The target was the TfoX N-terminal domain-containing protein from Enterobacterales.

Target sequence: MPVYDELTQYILDQIAPLGRFAVRRMFGCTALFHDGLMVLLIDPAGRLFLKTDADSLSRFTAAGCEPFTYTRRGADGTMKAVALSFYTLPDALLEDQEALIAWVRSAIDAAKRADHGKKRAARPPRPAAG

Starting minibinder: QLRTYFSYALLLYIYHKFRKRVGRSGSPEEFEEFLRERARAHNYDYEALRRAMIEFLRRLAKRARRRGRPSAGELAAFAAFLQ

This is the structural model for those sequences.
């Protein structure tokens, strides 16, 4: 039995040319990871969300895409909305595998940029090679 | 609990599942029966699925027609039949 539903398997099949993805449950969603970085979310309603960053965000907002949010219980017992750097993808991408792959590749790149920036900020500078 | 909301991705998956199952041009009657079968098997609200599928098929047919795809006629016929 697959750990995830038929929609998740369908998406994995469509983006398989990008390599292997790991699947986990995160934020009430099915999360797809590439090389240990979260790049795609599928919510319970079946909506797809792609990782974004400052470099990629404008194409999502220009297309009318919406941010992913989820609800978490705060320390005061109230429910709080939390936003992630993930946005819905335009429906037309699902009709065009090549375009879908290009946008998911952009999400992988955005995830890598975010991860690299975090690691660079924590590292001491390296001496320049002579 | 019956599912009443169907994302574009799920509707596209269901349509492709039908196409793979028949392996040829399917009839509108075959597609309707397929949708009813899936609704029973997955606890979908069939009327909600039908309404969502009609809108989805119309959008897909419009795009297929603009691109000159042979599937445009089938998609339009399915949408008309389900209405």
């Amino acid at each position: 039995m697959p750990v995830y539903d038929e929609l998740t398997q369908y998406i994995l099949d469509q983006i398989a040319p990008l390599g292997r993805f790991a699947v986990r449950r995160m934020f009430g969603c099915t999360a797809l990871f590439h090389d240990g970085l979260m790049v795609l979310l599928i919510d319970p309603a079946g909506r797809l969300f792609l990782k974004t960053d400052a470099d990629s965000l404008s194409r999502f907002t220009a297309a009318g895409c919406e941010p992913f949010t989820y609800t978490r219980r705060g320390a005061d017992g109230t429910m709080k909305a939390v936003a992630l750097s993930f946005y819905t993808l335009p429906d037309a991408l699902l009709e065009d595998q090549e375009a879908l792959i290009a946008w998911v590749r952009s999400a992988i790149d955005a995830a890598k940029r975010a991860d690299h920036g975090k690691k660079r900020a924590a590292r001491p500078p390296r001496p320049a090679a002579g | 609990q019956l599912r009443t909301y169907f994302s574009y991705a799920l509707l596209l998956y269901i349509y492709h599942k039908f196409r793979k199952r028949v392996g040829r041009s399917g009839s509108p009657e075959e597609f309707e029966e397929f949708l009813r079968e899936r609704a029973r098997a997955h606890n979908y609200d069939y009327e909600a699925l039908r309404r969502a599928m009609i809108e989805f098929l119309r959008r897909l047919a419009k795009r297929a027609r603009r691109r000159g795809r042979p599937s445009a006629g089938e998609l339009a016929a399915f949408a008309a039949f389900l209405q």

None of these binders was made or tested, and all structures and outcomes were computed.

For the first change, R59->K in helix 3 of the binder, the model expected binding to rise sharply. R59 had formed a salt bridge with target D91, whereas the lysine made no lasting contact. The contacts did not explain the gain, but they suggested that this bridge was dispensable. The candidate became the running best.

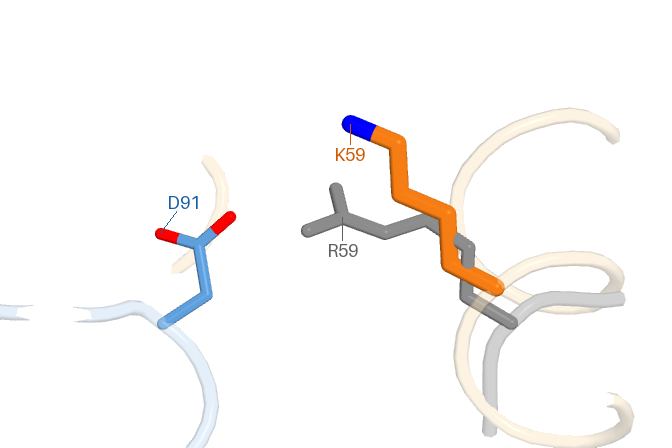
R59->K beside target D91, with the old side chain gray, the new one orange and the target blue. Here and below, any dashes link polar atoms that lie close in one sampled model; the text goes by what most predictions agree on, which may be fewer bonds.

The variant with Y8->R and L12->A, both in helix 1, was predicted to lose much of its affinity. Binder Y8 had rested against target D91 and E95 and hydrogen-bonded to E95, while L12 had met target L94. The candidate could not be placed reliably on the target. Losing the aromatic ring was a plausible cause, but the changes were not separated, and both were dropped.

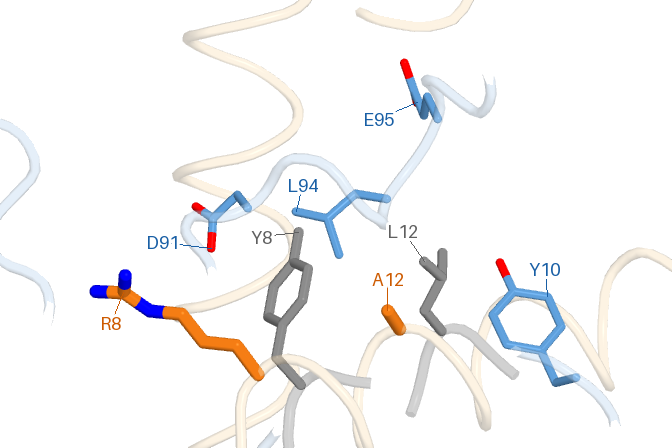
Y8->R and L12->A with target Y10, D91, L94 and E95.

Next came R38->Y in helix 2 with L60->A in helix 3. Relative to the running best, modelled affinity was raised. Position 38 traded a salt bridge with target E6 for a hydrogen bond, and the small alanine only grazed target E95, where leucine had packed. Binder K17 gained a salt bridge to E6, and binder R3 and S7 gained hydrogen bonds to the backbone of target A45. Both changes were kept, though neither could be credited alone.

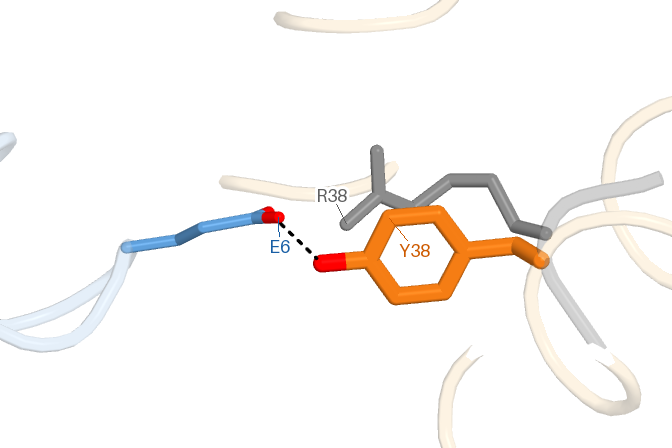
R38->Y beside target E6.

Predicted affinity for the variant with S7->P and Y13->F went down steeply. Binder S7, in the loop before helix 1, had hydrogen-bonded to the backbone of target A45 and G46. Proline, which has neither a hydroxyl nor a backbone NH, only lay against that stretch. In helix 1, F13 still packed against target E6 and Y10 but lacked the hydroxyl that had bonded to E6. Either loss could have mattered, and the pair was discarded.

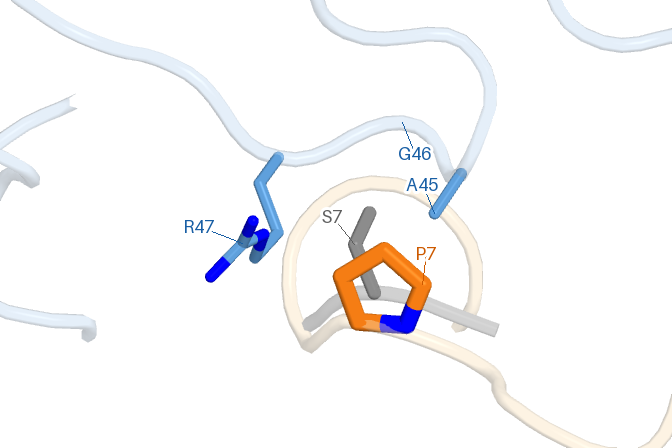
S7->P with target A45, G46 and R47.

For L10->T in helix 1, binding was expected to fall. The leucine had only brushed target L7, and the threonine touched target L7, A45 and G46 just as lightly, so the contacts offered little explanation. Threonine branches at its beta carbon and may have suited the helix less well. The binder kept L10.

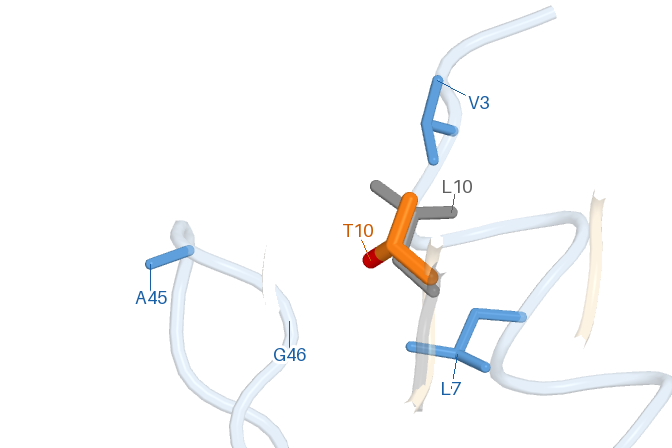
L10->T with target V3, L7, A45 and G46.

The A60->K variant was predicted to lose affinity for the target. The lysine reached from helix 3 to form a salt bridge with target E95, and binder K59 formed another with target D91. However, binder Y8 stopped packing against E95, and binder H42 lost a hydrogen bond to target E6. The long side chain may have disturbed packing worth more than the new charge pairs. A60 stayed.

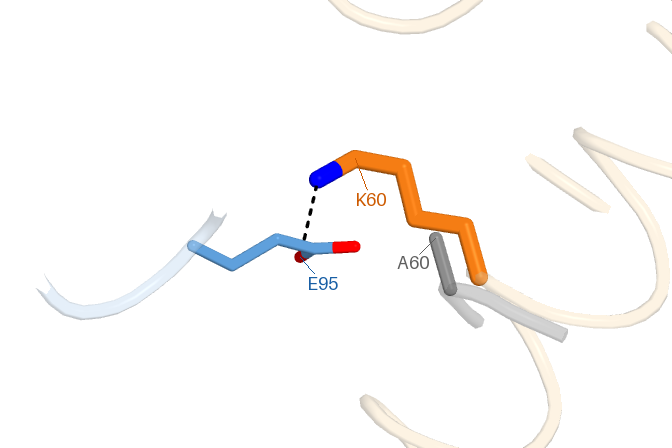
A60->K beside target E95.

The next candidate carried Y38->N in helix 2. Its computed affinity was raised over that of the running best. The tyrosine had hydrogen-bonded to target E6, while the shorter asparagine held no stable contact. Binder Y5 settled against target A45, and binder S7 gave up a hydrogen bond to that residue's backbone. Position 38 apparently did not need to reach E6, and less bulk there may have let the binder sit better. N38 was carried forward.

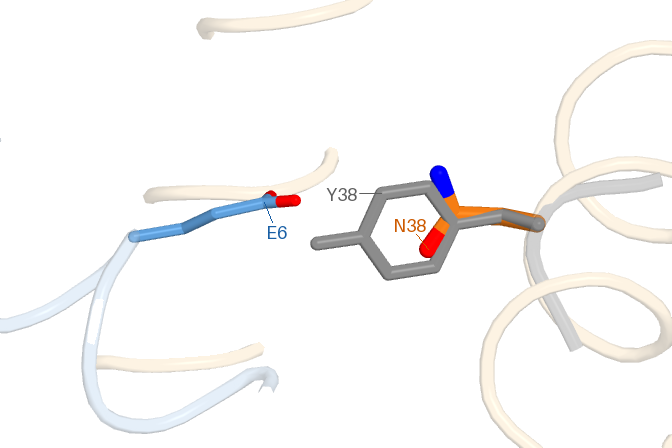
Y38->N beside target E6.

Predicted affinity for the variant with L12->A in helix 1 and R67->K in helix 3 went up. A12 still touched target L94, binder Y8 and A9 now joined it there, and A9 also reached target L48. K67 lost the faint contact that arginine had made with target A92. A smaller residue at 12 may have let helix 1 lie closer to the target's leucines, although a contribution from K67 could not be excluded. Both changes entered the running best, and the result cast suspicion on Y8->R in the earlier pairing.

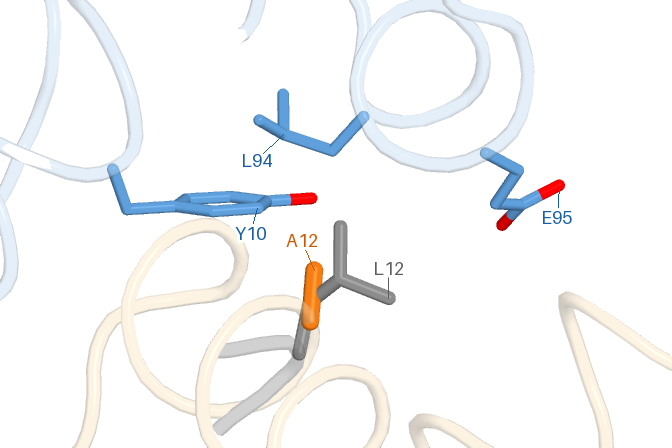
L12->A with target Y10, L94 and E95.

For S7->F with Y8->F, the model expected binding to fall a long way. No dependable binding arrangement emerged. Both changes removed a hydroxyl where the binder's loop met helix 1: S7 had hydrogen-bonded to the backbone of target G46, and Y8 to target E95. The lost bonds or the added bulk at position 7 could have been responsible, and neither change was kept.

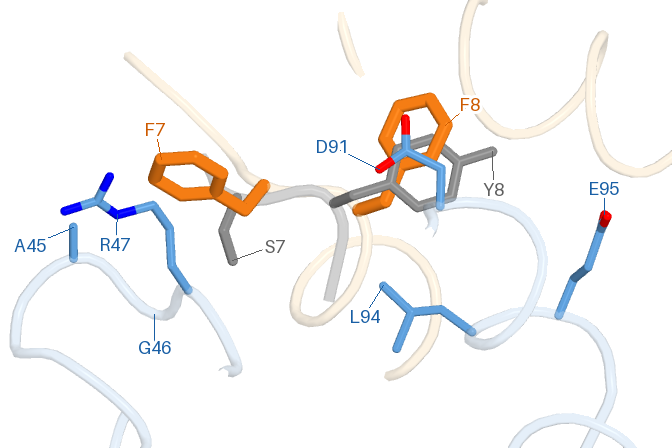
S7->F and Y8->F with target A45, G46, R47, D91, L94 and E95.

The L10->M variant was predicted to keep roughly the affinity of the running best. The flexible methionine packed against target G46, and binder H42 gained a hydrogen bond to target E6, but binder A9 lost contact with target L48. These shifts may have cancelled out, and methionine, like leucine, is comfortable in a helix. With no clear gain, L10 remained.

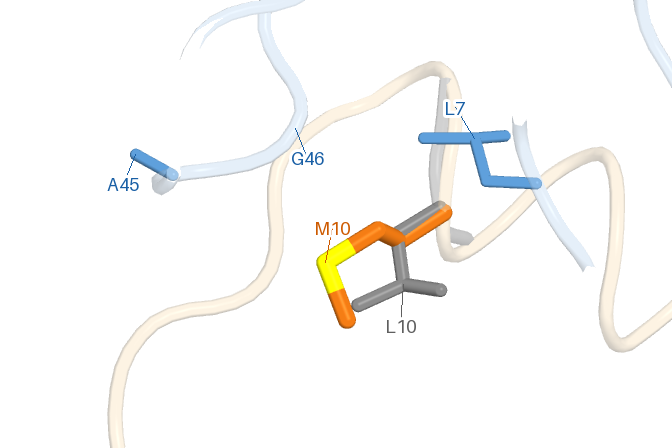
L10->M with target L7, A45 and G46.

Another candidate carried R63->F in helix 3. Relative to the running best, its modelled affinity was lowered. The arginine had lain along target A92 and E95 and formed a salt bridge with E95. Phenylalanine touched target E95 and D96 but could pair with neither charge, and binder R69 lost its bridge to D96. A nonpolar ring seemed a poor match for this acidic patch, so R63 was retained.

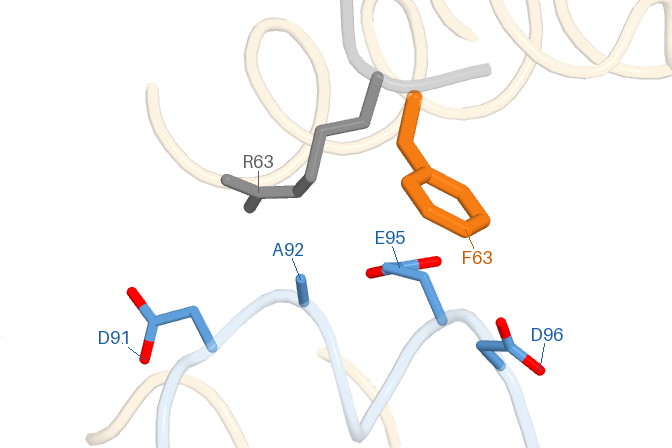
R63->F with target D91, A92, E95 and D96.

Predicted affinity for the variant with R3->L and R63->I went down. In the binder's opening loop, R3 had hydrogen-bonded to the backbone of target A45, whereas leucine merely skimmed target Y4. I63 preserved the packing against target A92 and E95 without the salt bridge, and binder R69 again lost its bridge to target D96. This was consistent with a preference for positive charge at 63, though the loop change may have shared the cost. Both were set aside.

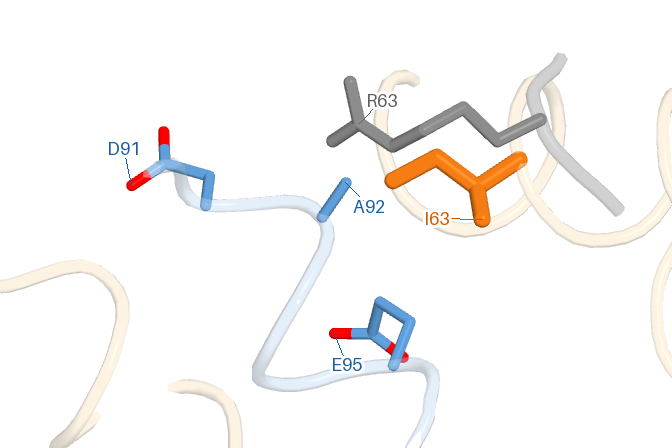
R63->I with target D91, A92 and E95.

For A9->V in helix 1, binding was expected to weaken. Valine met the same target residues as alanine, L7, L48 and L94, while binder R3 lost its hydrogen bond to the backbone of target A45. The larger, branched side chain found no new partner and may have wedged the helix away from the leucines. The running best kept A9.

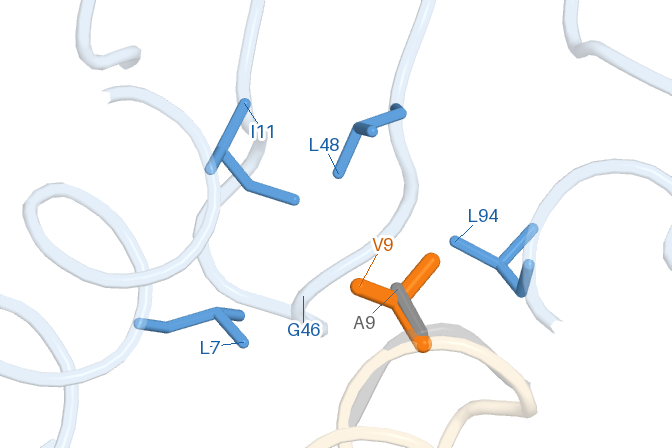
A9->V with target L7, I11, G46, L48 and L94.

The A12->E variant was predicted to lose a great deal of affinity. The glutamate touched target A92 and L94 and hydrogen-bonded to their backbone, but binder Y8 and A9 both came off L94, and Y8 also stopped packing against target E95. A long, charged side chain beside this hydrophobic patch probably disrupted the fit of helix 1. The change was rejected.

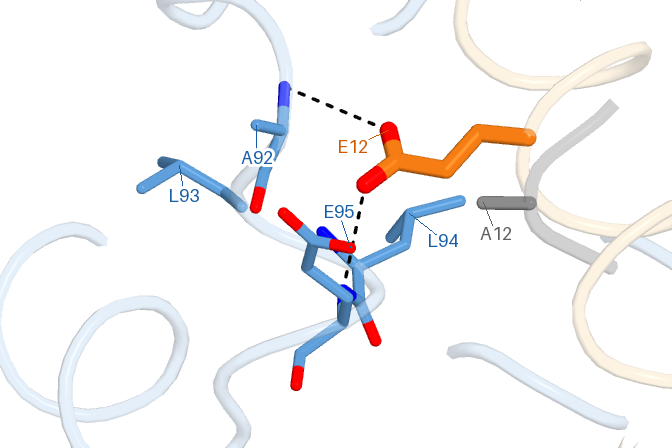
A12->E with target A92, L93, L94 and E95.

Then came S7->W in the opening loop. Computed affinity was greatly lowered relative to the running best. Tryptophan packed against target L7, A45 and G46 and bonded to the A45 backbone, but the serine's bond to G46 was gone. Binder R3 and Y5 also lost their hold on A45, and binder Y13 lost its hydrogen bond to target E6. The large ring appeared to displace its neighbors, and S7 stayed.

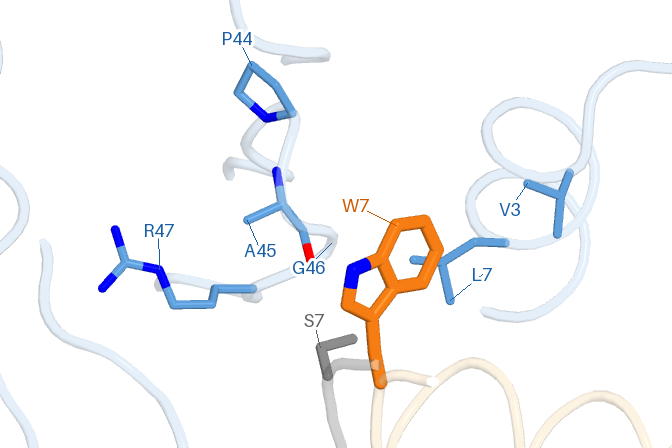
S7->W with target V3, L7, P44, A45, G46 and R47.

Predicted affinity for the variant with Y5->H and Y13->V dropped sharply. Its position on the target was uncertain, so only the old contacts could be read. Binder Y5, in the loop, had covered target A45, while Y13, in helix 1, had spanned target E6, L7 and Y10 and hydrogen-bonded to E6. Valine lacks both the reach and the hydroxyl for that role, but its effect could not be separated from that of the histidine. Neither was adopted.

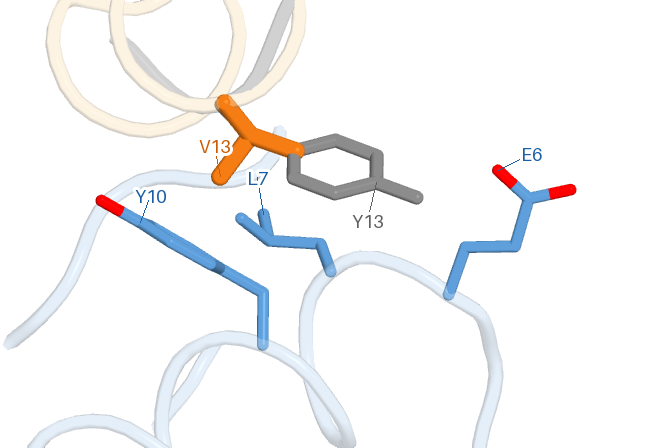
Y13->V, laid onto the earlier design's pose, with target E6, L7 and Y10.

For R21->E in helix 1 with A60->K in helix 3, the model expected binding to fall. Neither residue at position 21 made a persistent target contact. K60 again formed a salt bridge with target E95, while binder R69 lost its bridge to target D96. As before, the lysine's new bond came with a loss nearby, although the charge reversal at 21 may also have counted. The running best was unchanged.

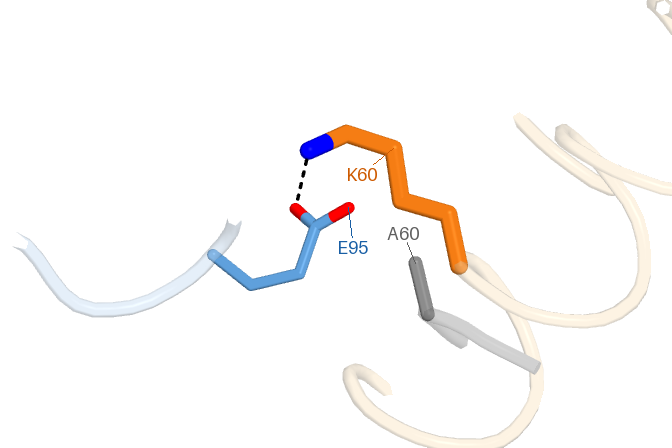
A60->K beside target E95.

The best design overall carried L12->A, R38->N (by way of tyrosine), R59->K, L60->A and R67->K. It was predicted to bind far better than the starting design, and its interface was modelled with confidence.

Final sequence: QLRTYFSYALLAYIYHKFRKRVGRSGSPEEFEEFLRENARAHNYDYEALRRAMIEFLRKAAKRARRKGRPSAGELAAFAAFLQ

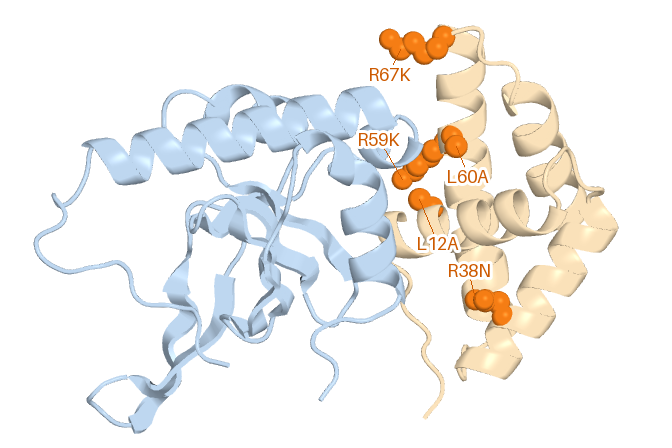
The final complex, with the target pale blue, the binder pale orange and the side chains that differ from the start as orange spheres.

The predictions favored a binder that laid helix 1 against target L7, L48 and L94, with small alanines at binder positions 9 and 12. Tyrosines at 8 and 13 flanked them, each combining ring packing with a hydrogen bond, to target E95 and E6 respectively. Further along the helix, H16 met target Y10 and K17 paired with target E6. In the binder's loop, a small hydrogen-bonding serine at 7, together with R3 and Y5, held the target stretch from A45 to R47. Positive side chains at binder positions 63 and 69 matched target E95 and D96, while asparagine at 38 and lysine at 59 were preferred even without lasting contacts.

The predictions disfavored added bulk at binder positions 7 and 9, threonine at 10, glutamate at 12, lysine at 60 and nonpolar residues at 63. Every candidate that replaced Y8 or Y13 also fared far worse, though each carried a second change. An added salt bridge or hydrogen bond was no assurance of better predicted binding, especially when it cost helix 1 its packing.